# An antibody Fv against a plasmid stabilization protein

Target, the plasmid stabilization protein of Geoalkalibacter subterraneus: MAHRIVWSPQALSDVEGIAEYIEQDSPFYARTVVARIVAATRNLVQFPMTGRVVPEMRDFAFREVFAFNYRIIYQVEETVVTIVAVVHGKRLLDTGCDE

Starting Fv: VH: QVQLQQSDAELVKPGASVKISCKASGYTFYIKLMHWVKQKPEQGLEWIGYINLNNGRTKYNEKFKGKATLTADKSSSTAYMQLNSLTSEDSAVYFCKMIGSRYWGQGTTLTVSS VL: DIVMTQSQKFMSTSLGNRVSVTCKASQNIDDGLAWFQQKPGQSPKTLIYSEGNDYSGVPDRFTGSGSGTDFTLTINNVQSEDLAEYFCQQYEESPLTFGGGTKLEIK

Predicted structure:
Amino acid sequence: MAHRIVWSPQALSDVEGIAEYIEQDSPFYARTVVARIVAATRNLVQFPMTGRVVPEMRDFAFREVFAFNYRIIYQVEETVVTIVAVVHGKRLLDTGCDE
Amino acid sequence: QVQLQQSDAELVKPGASVKISCKASGYTFYIKLMHWVKQKPEQGLEWIGYINLNNGRTKYNEKFKGKATLTADKSSSTAYMQLNSLTSEDSAVYFCKMIGSRYWGQGTTLTVSS
Amino acid sequence: DIVMTQSQKFMSTSLGNRVSVTCKASQNIDDGLAWFQQKPGQSPKTLIYSEGNDYSGVPDRFTGSGSGTDFTLTINNVQSEDLAEYFCQQYEESPLTFGGGTKLEIK
Repeated sequence: MAHRIVWSPQALSDVEGIAEYIEQDSPFYARTVVARIVAATRNLVQFPMTGRVVPEMRDFAFREVFAFNYRIIYQVEETVVTIVAVVHGKRLLDTGCDE
Repeated sequence: QVQLQQSDAELVKPGASVKISCKASGYTFYIKLMHWVKQKPEQGLEWIGYINLNNGRTKYNEKFKGKATLTADKSSSTAYMQLNSLTSEDSAVYFCKMIGSRYWGQGTTLTVSS
Repeated sequence: DIVMTQSQKFMSTSLGNRVSVTCKASQNIDDGLAWFQQKPGQSPKTLIYSEGNDYSGVPDRFTGSGSGTDFTLTINNVQSEDLAEYFCQQYEESPLTFGGGTKLEIK
């Protein structure tokens, strides 16, 4: 069954920030990265469970796929996949609750 | 630091309903998924479901559909679990746990006694 | 549902020893397993999750190993504060499921 893709405000802001950062050096590469990120999310329409569970979250509903070195973090629901964040692969998600 | 404060222990009669609360404070991550878990002595731990505190969306363990109803108050960062049609099988300690958190709520003991 | 089995419900050991708590999944869960500690009268807390990641404040003497279906929590140099029940939990698919627990006693 195909899922509908929804982008959270956080995820849209993440992609915008990534593009702006890269554009300072290469507008072409910025477009390439954004295109790859968007393309990776389209594959989730048919195969939402293909990403691995996000280790920091330890929750079957939150998975990630990669575009270059970027982690695309998404939530799988019955008919909807929500893109919740896009972060650089070296960066751990700060969940704010590790104390 | 994250703190999850649950409501007090409940003693109720069979057939009644109860509503258990869990208030989160000090949680700074933008994904606020509150899980609920049932623990019975000798029977271990069972996952009940979760609720997203930001948008109210839920997912239930099929075993608990119809038994448990999860709701939330976004403004107070408080999750609620209502348990219906109580029987002695519902007597347990119930915990809340936020996604990504190491620590759980302190637990709410429910005793269903005739 | 994925069944998580901890075959030993009770283990007894002495200070300084090494113990291993085992957990078996009824199907492949890759590395989607966490270990919890519950001390008497307390709520559970997470010790270890996939890829060997632990929370800040967990002593180095706790290590997790395994993948697929067979998993082990190893406690080296057991201390008196390690008296607790230890549970495994899979988070690979819904519903989340837990092992039955292993109670560790220290003589």

The site centred on the target's Met57, Arg58, Asp59 and Phe60 loop and the following strand, bearing Phe62 and Arg63. Target Val53, Gln75 to Glu78, and Thr95 to Asp98 flanked this core.

All structures and binding outcomes here were computed, not measured. Binder residues are marked VH or VL, and unmarked residues are the target's. Numbering runs sequentially along each chain. Each candidate was built on, and compared with, the incumbent: the best design so far.

## Around target Arg58 and Phe60

When it came to VL Y49K + VL Y91Q, predicted binding got far worse. VL Tyr49 had rested against Pro55 and Arg58, while VL Tyr91 had covered Val53 and Arg58 and shared a backbone hydrogen bond with Phe60. The candidate had no reliable pose, perhaps because flexible polar side chains replaced the rings flanking the arginine poorly.

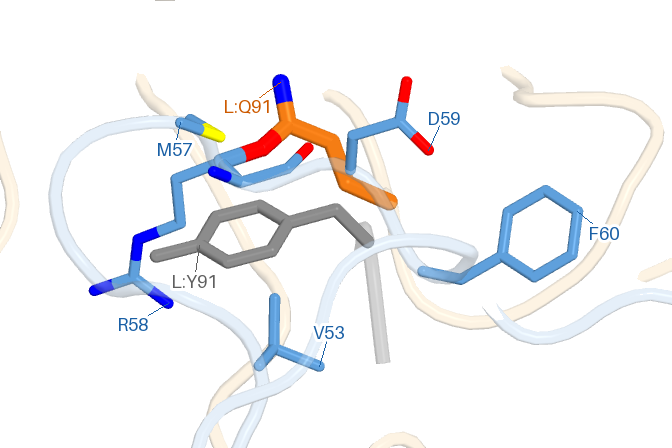
VL Y91Q near target Val53, Arg58 and Phe60, with the old side chain gray, the new one orange and target residues blue. Each close-up shows one of several predicted models, with close polar atoms joined by dashes; some don't hold up in repeat predictions, and the text doesn't count them.

Following VH I31E + VL E93G, the Fv was predicted to bind more weakly. VH Glu31 kept the isoleucine's contacts with Phe62 and Val84 but lost Met57, and a carboxylate probably suited this hydrophobic patch poorly. VL position 93 only grazed Phe60 before and after, though glycine may have loosened its loop.

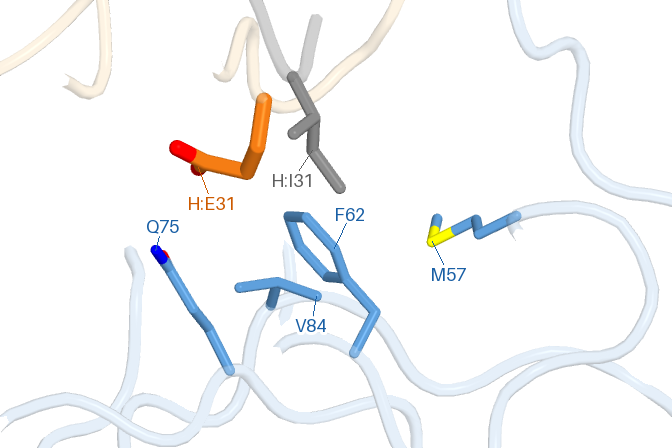
VH I31E beside target Met57, Phe62 and Val84.

Carrying VH T28L + VL E93W, the binder was expected to attach far less firmly. VH Thr28 had merely brushed Gly96, as VL Glu93 had Phe60. No dependable complex emerged, and such marginal contacts did not explain so large a loss.

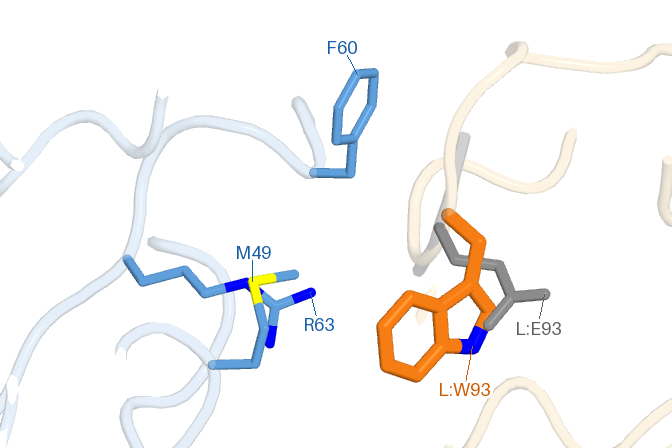
VL E93W with target Met49, Phe60 and Arg63.

The prediction was that VH T28L + VL Y49I greatly weakened binding. Leucine again replaced the threonine near Gly96, and a branched aliphatic group replaced the ring against Pro55 and Arg58. Losing that flat surface may have mattered, but the pose was uncertain and neither replacement was tested alone.

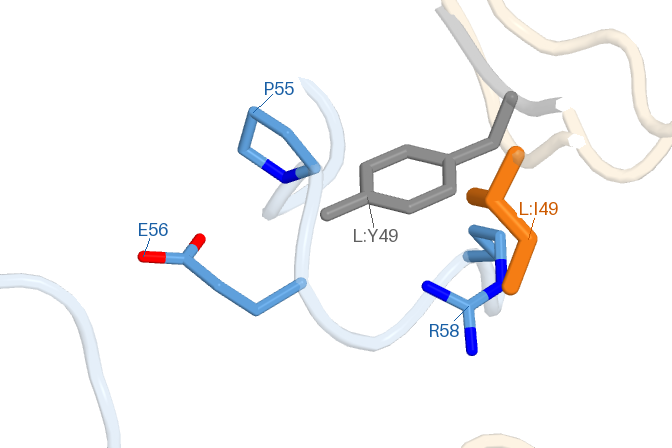
VL Y49I, laid onto the earlier design's pose, near target Pro55, Glu56 and Arg58.

When it came to VH Y50F + VL S94N, modelled binding got much worse. VH Tyr50, which had skimmed Phe60, Ala61 and Gln75, lost its hydroxyl. VL Ser94 had sat directly against Phe60, where the larger, polar asparagine may have fitted badly, although no trustworthy pose was available to check.

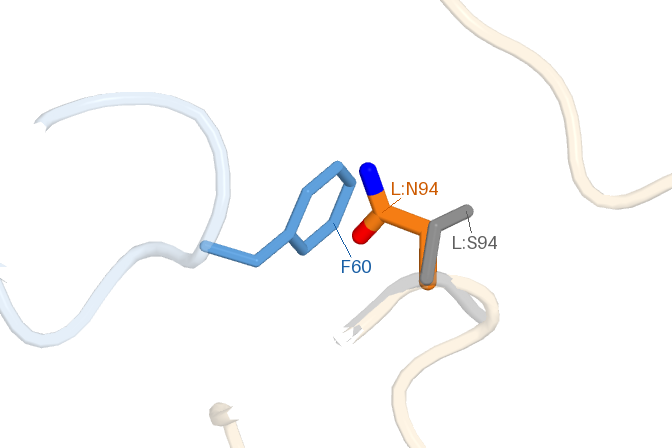
VL S94N, overlaid on the earlier design's pose, beside target Phe60.

## CDR-H1, CDR-L2 and their neighbours

Following VH F29S + VL E51D + VL Y55N, the Fv was computed to bind more weakly. VH Ser29 hydrogen-bonded to the Thr95 backbone but lacked the phenylalanine's contacts with Met57 and Asp94. VL Asp51 gained a salt bridge to Arg58, while VL Asn55 lost the tyrosine's hydrogen bond to it. The losses apparently outweighed the gains.

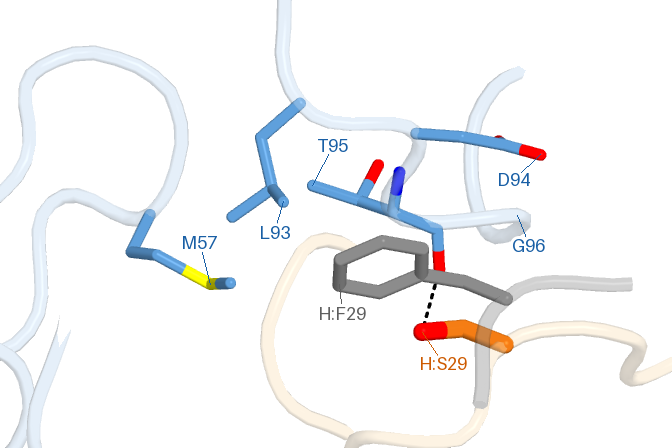
VH F29S with target Met57, Asp94 and Thr95.

Carrying VH I31V + VH K59W, the binder was predicted to attach about as firmly as before. The shorter VH Val31 kept Phe62 but lost Met57 and Val84. VH Trp59 retained the lysine's contact with Phe60 and spread across Val76, Glu77 and Glu78, possibly compensating. Neither replacement was kept.

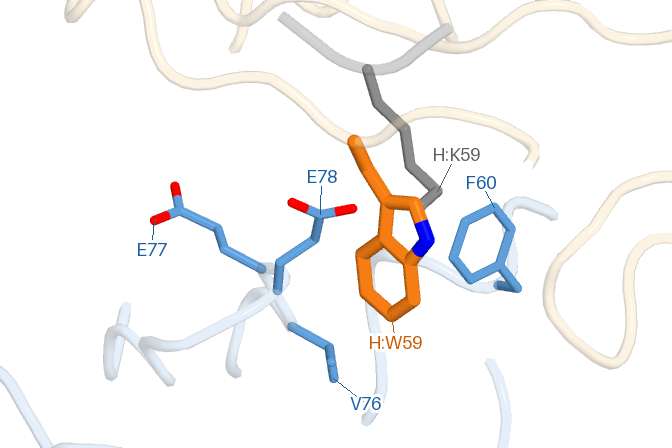
VH K59W with target Phe60, Val76, Glu77 and Glu78.

The expectation from modelling was that VH I31F + VH I99L + VL S94N sharply weakened binding. Both isoleucines had lain against Met57 and Phe62, and the serine against Phe60. Reshaping these close contacts may have spoiled the fit, but the candidate could not be placed reliably. The starting design remained the incumbent.

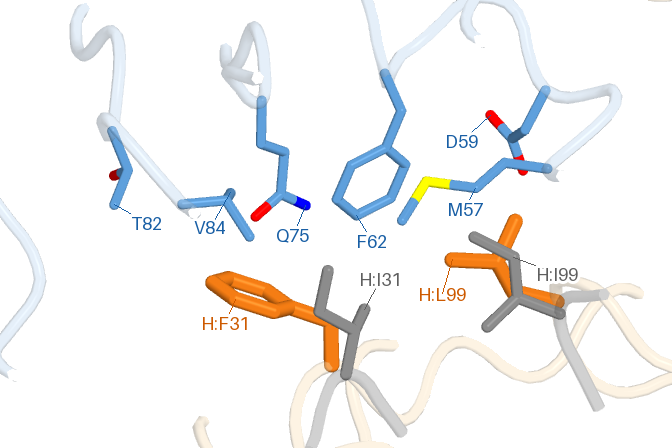
VH I99L and VH I31F near target Met57, Asp59 and Phe62.

When it came to VL G32N + VL E51D, predicted binding got better. Neither position had made steady contact before. Now VL Asn32 leaned on Val53 and VL Asp51 formed a salt bridge with Arg58, the shorter acid presumably placing its charge better. That bridge had also appeared in a losing candidate, so it did not guarantee improvement. Both replacements entered the incumbent.

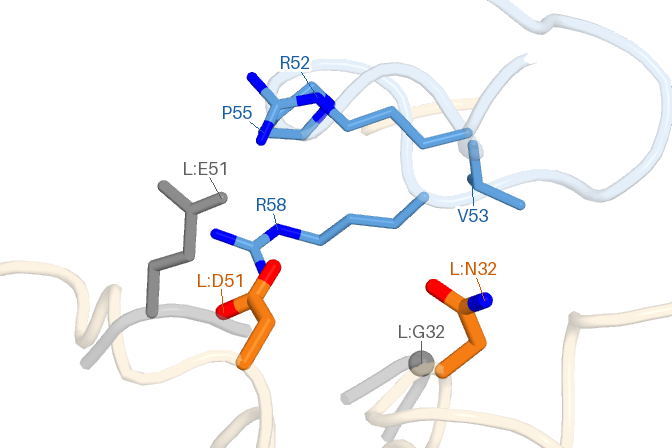
VL E51D and VL G32N with target Val53 and Arg58.

Following VL Y55K, the Fv was predicted to bind about as strongly as before. In this incumbent, VL Tyr55 only grazed Glu99, so there was probably little to lose. The lysine found no steady partner, although VH Leu33 gained contact with Phe62. The incumbent stood.

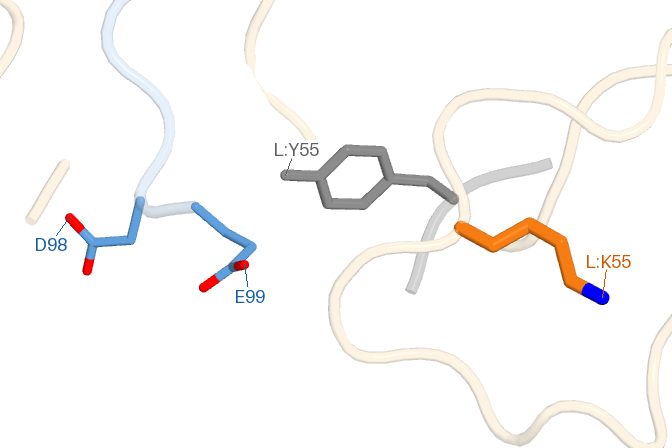
VL Y55K with target Asp98 and Glu99.

Carrying VL Y55R, the binder was expected to attach more firmly, and it became the incumbent. The arginine made no lasting contact in place of the tyrosine's light touch on Glu99, so contacts did not explain the gain. Attraction to the target's acidic tail was conceivable, but lysine had offered the same charge without benefit.

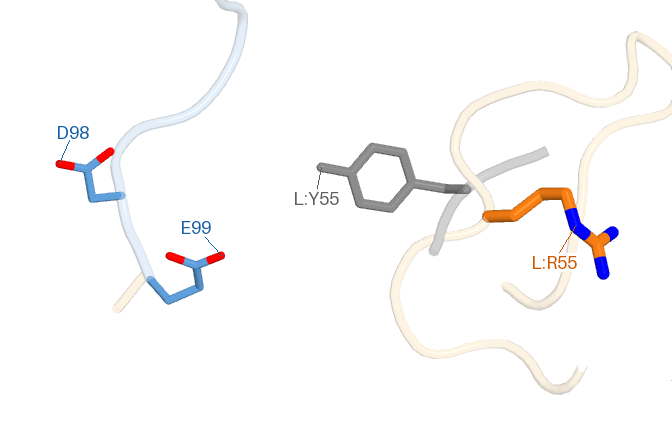
VL Y55R with target Asp98 and Glu99.

The prediction was that VH F29Y + VL S94F severely weakened binding. VH Phe29 had nestled against Leu93, Asp94 and Thr95, and VL Ser94 against Phe60. An added hydroxyl at the former or a bulky ring at the latter could have caused crowding, though the pose was too uncertain to tell.

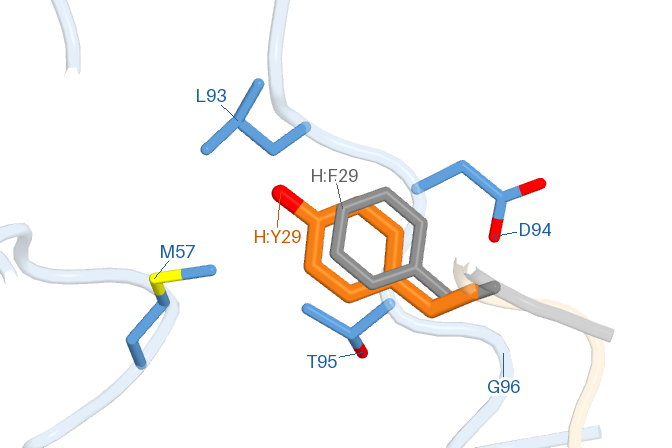
VH F29Y near target Leu93, Asp94 and Thr95.

## The Gln75 strand and the central loop

When it came to VH Y30T + VH N52D + VL S94A, computed binding got better. VH Asp52 turned a faint touch on Gln75 into a hydrogen bond, despite the like charge of nearby Glu77. VL Ala94 stayed against Phe60, its methyl plausibly suiting the ring. VH Thr30 gave up the tyrosine's contact with Gln10, and VH Phe29 lost Leu93 and Asp94. All three replacements were carried forward, their separate contributions unknown.

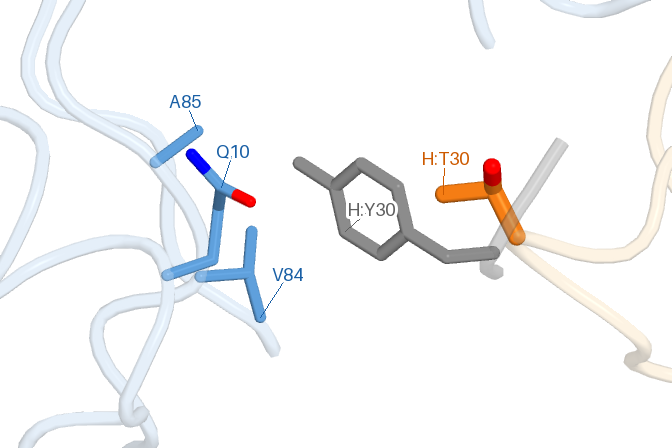
VH Y30T with target Gln10, Val84 and Ala85.

Following VH D52E + VL D54E + VL Y91I, the Fv was predicted to bind far more weakly. VH Glu52 preserved the bond to Gln75, but VL Glu54 lost the aspartate's salt bridge to Arg58. VL Ile91 still touched Arg58, yet lacked the tyrosine's packing against Val53 and Asp59 and its hydrogen bonds to Arg58 and the Phe60 backbone. This thinning of the network around Arg58 seemed the likeliest cause.

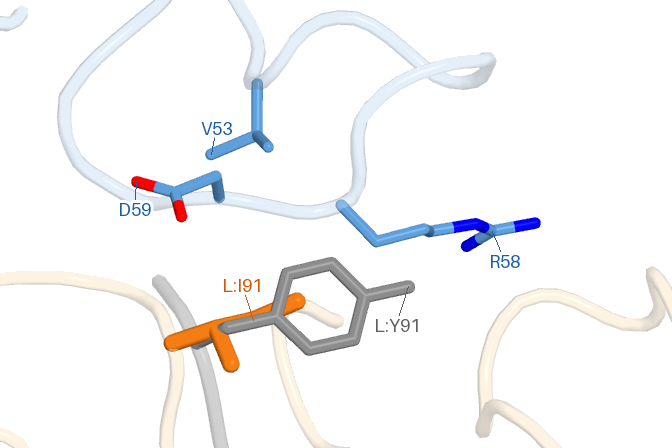
VL Y91I with target Val53, Arg58 and Asp59.

Carrying VH I31Y + VH L33M + VL N32V, the binder was expected to attach much less firmly. VH Met33 and VL Val32 kept their predecessors' contacts with Phe62 and Val53, respectively. VH Tyr31 met Phe62 and Val84, but both this position and VH Ile99 lost Met57, suggesting a disturbed hydrophobic cluster.

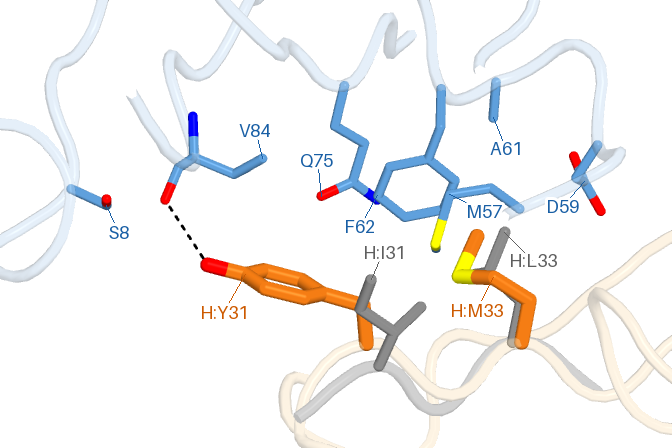
VH I31Y and VH L33M near target Met57, Phe62 and Val84.

The computed estimate was that VH K59D + VL N32F greatly weakened binding. VH Lys59 had lain along Phe60 and formed a salt bridge with Glu78, whereas the short, oppositely charged aspartate lost the bridge and scarcely reached the ring. VL Phe32 kept Val53 and added Arg52, but VL Asp54 lost its bridge to Arg58. Extra packing apparently could not repay the lost charge pairs.

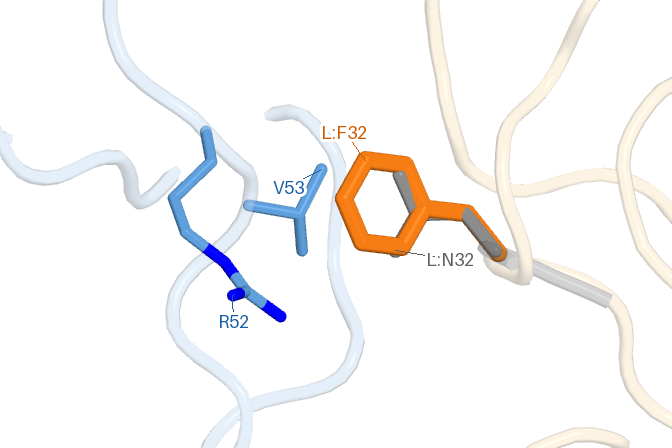
VL N32F with target Arg52 and Val53.

When it came to VH Y50R + VL Y49W + VL D54S, predicted binding got far worse. The replacements put a charge where a ring had met Phe60, enlarged the ring against Arg58, and removed an acid paired with that arginine. Any of these could have hurt, and no credible pose emerged to separate them.

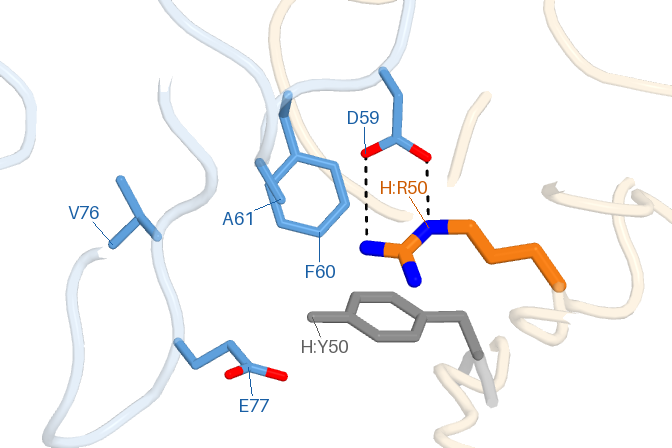
VH Y50R near target Asp59, Phe60 and Glu77.

## The whole interface

The best design carried VH Y30T + VH N52D + VL G32N + VL E51D + VL Y55R + VL S94A. It was predicted to bind far better than the start, with a confidently modelled interface.

Final Fv: VH: QVQLQQSDAELVKPGASVKISCKASGYTFTIKLMHWVKQKPEQGLEWIGYIDLNNGRTKYNEKFKGKATLTADKSSSTAYMQLNSLTSEDSAVYFCKMIGSRYWGQGTTLTVSS VL: DIVMTQSQKFMSTSLGNRVSVTCKASQNIDDNLAWFQQKPGQSPKTLIYSDGNDRSGVPDRFTGSGSGTDFTLTINNVQSEDLAEYFCQQYEEAPLTFGGGTKLEIK

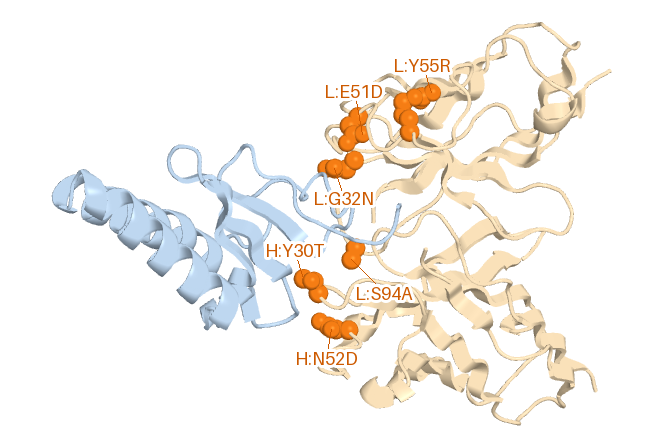
The final complex, with the target pale blue, the binder pale orange and side chains that differ from the start as orange spheres.

The predictions favored surrounding target Arg58 with aromatic rings and short acids: VL Tyr49, VL Tyr91, VL Asp51 and VL Asp54. Around Phe60 they favored VH Trp47, VH Tyr50 and VL Leu96, with a small residue at VL position 94. Met57 and Phe62 were well served by the branched hydrophobic side chains of VH Ile31 and VH Ile99.

At the rim, the favored design paired VH Arg57 with Glu77, VH Lys59 with Glu78, VL Glu92 with Arg63, VH Asp52 with Gln75 and VL Asn32 with Val53. VL Arg55 gave the only predicted gain traceable to a single replacement, despite lacking a steady contact.

Because most replacements came in groups, the cautions are tentative. The predictions disfavored candidates that replaced the tyrosines around Arg58, enlarged VL position 94, put charge or an aromatic ring at VH position 31, or reversed the charge facing Glu78.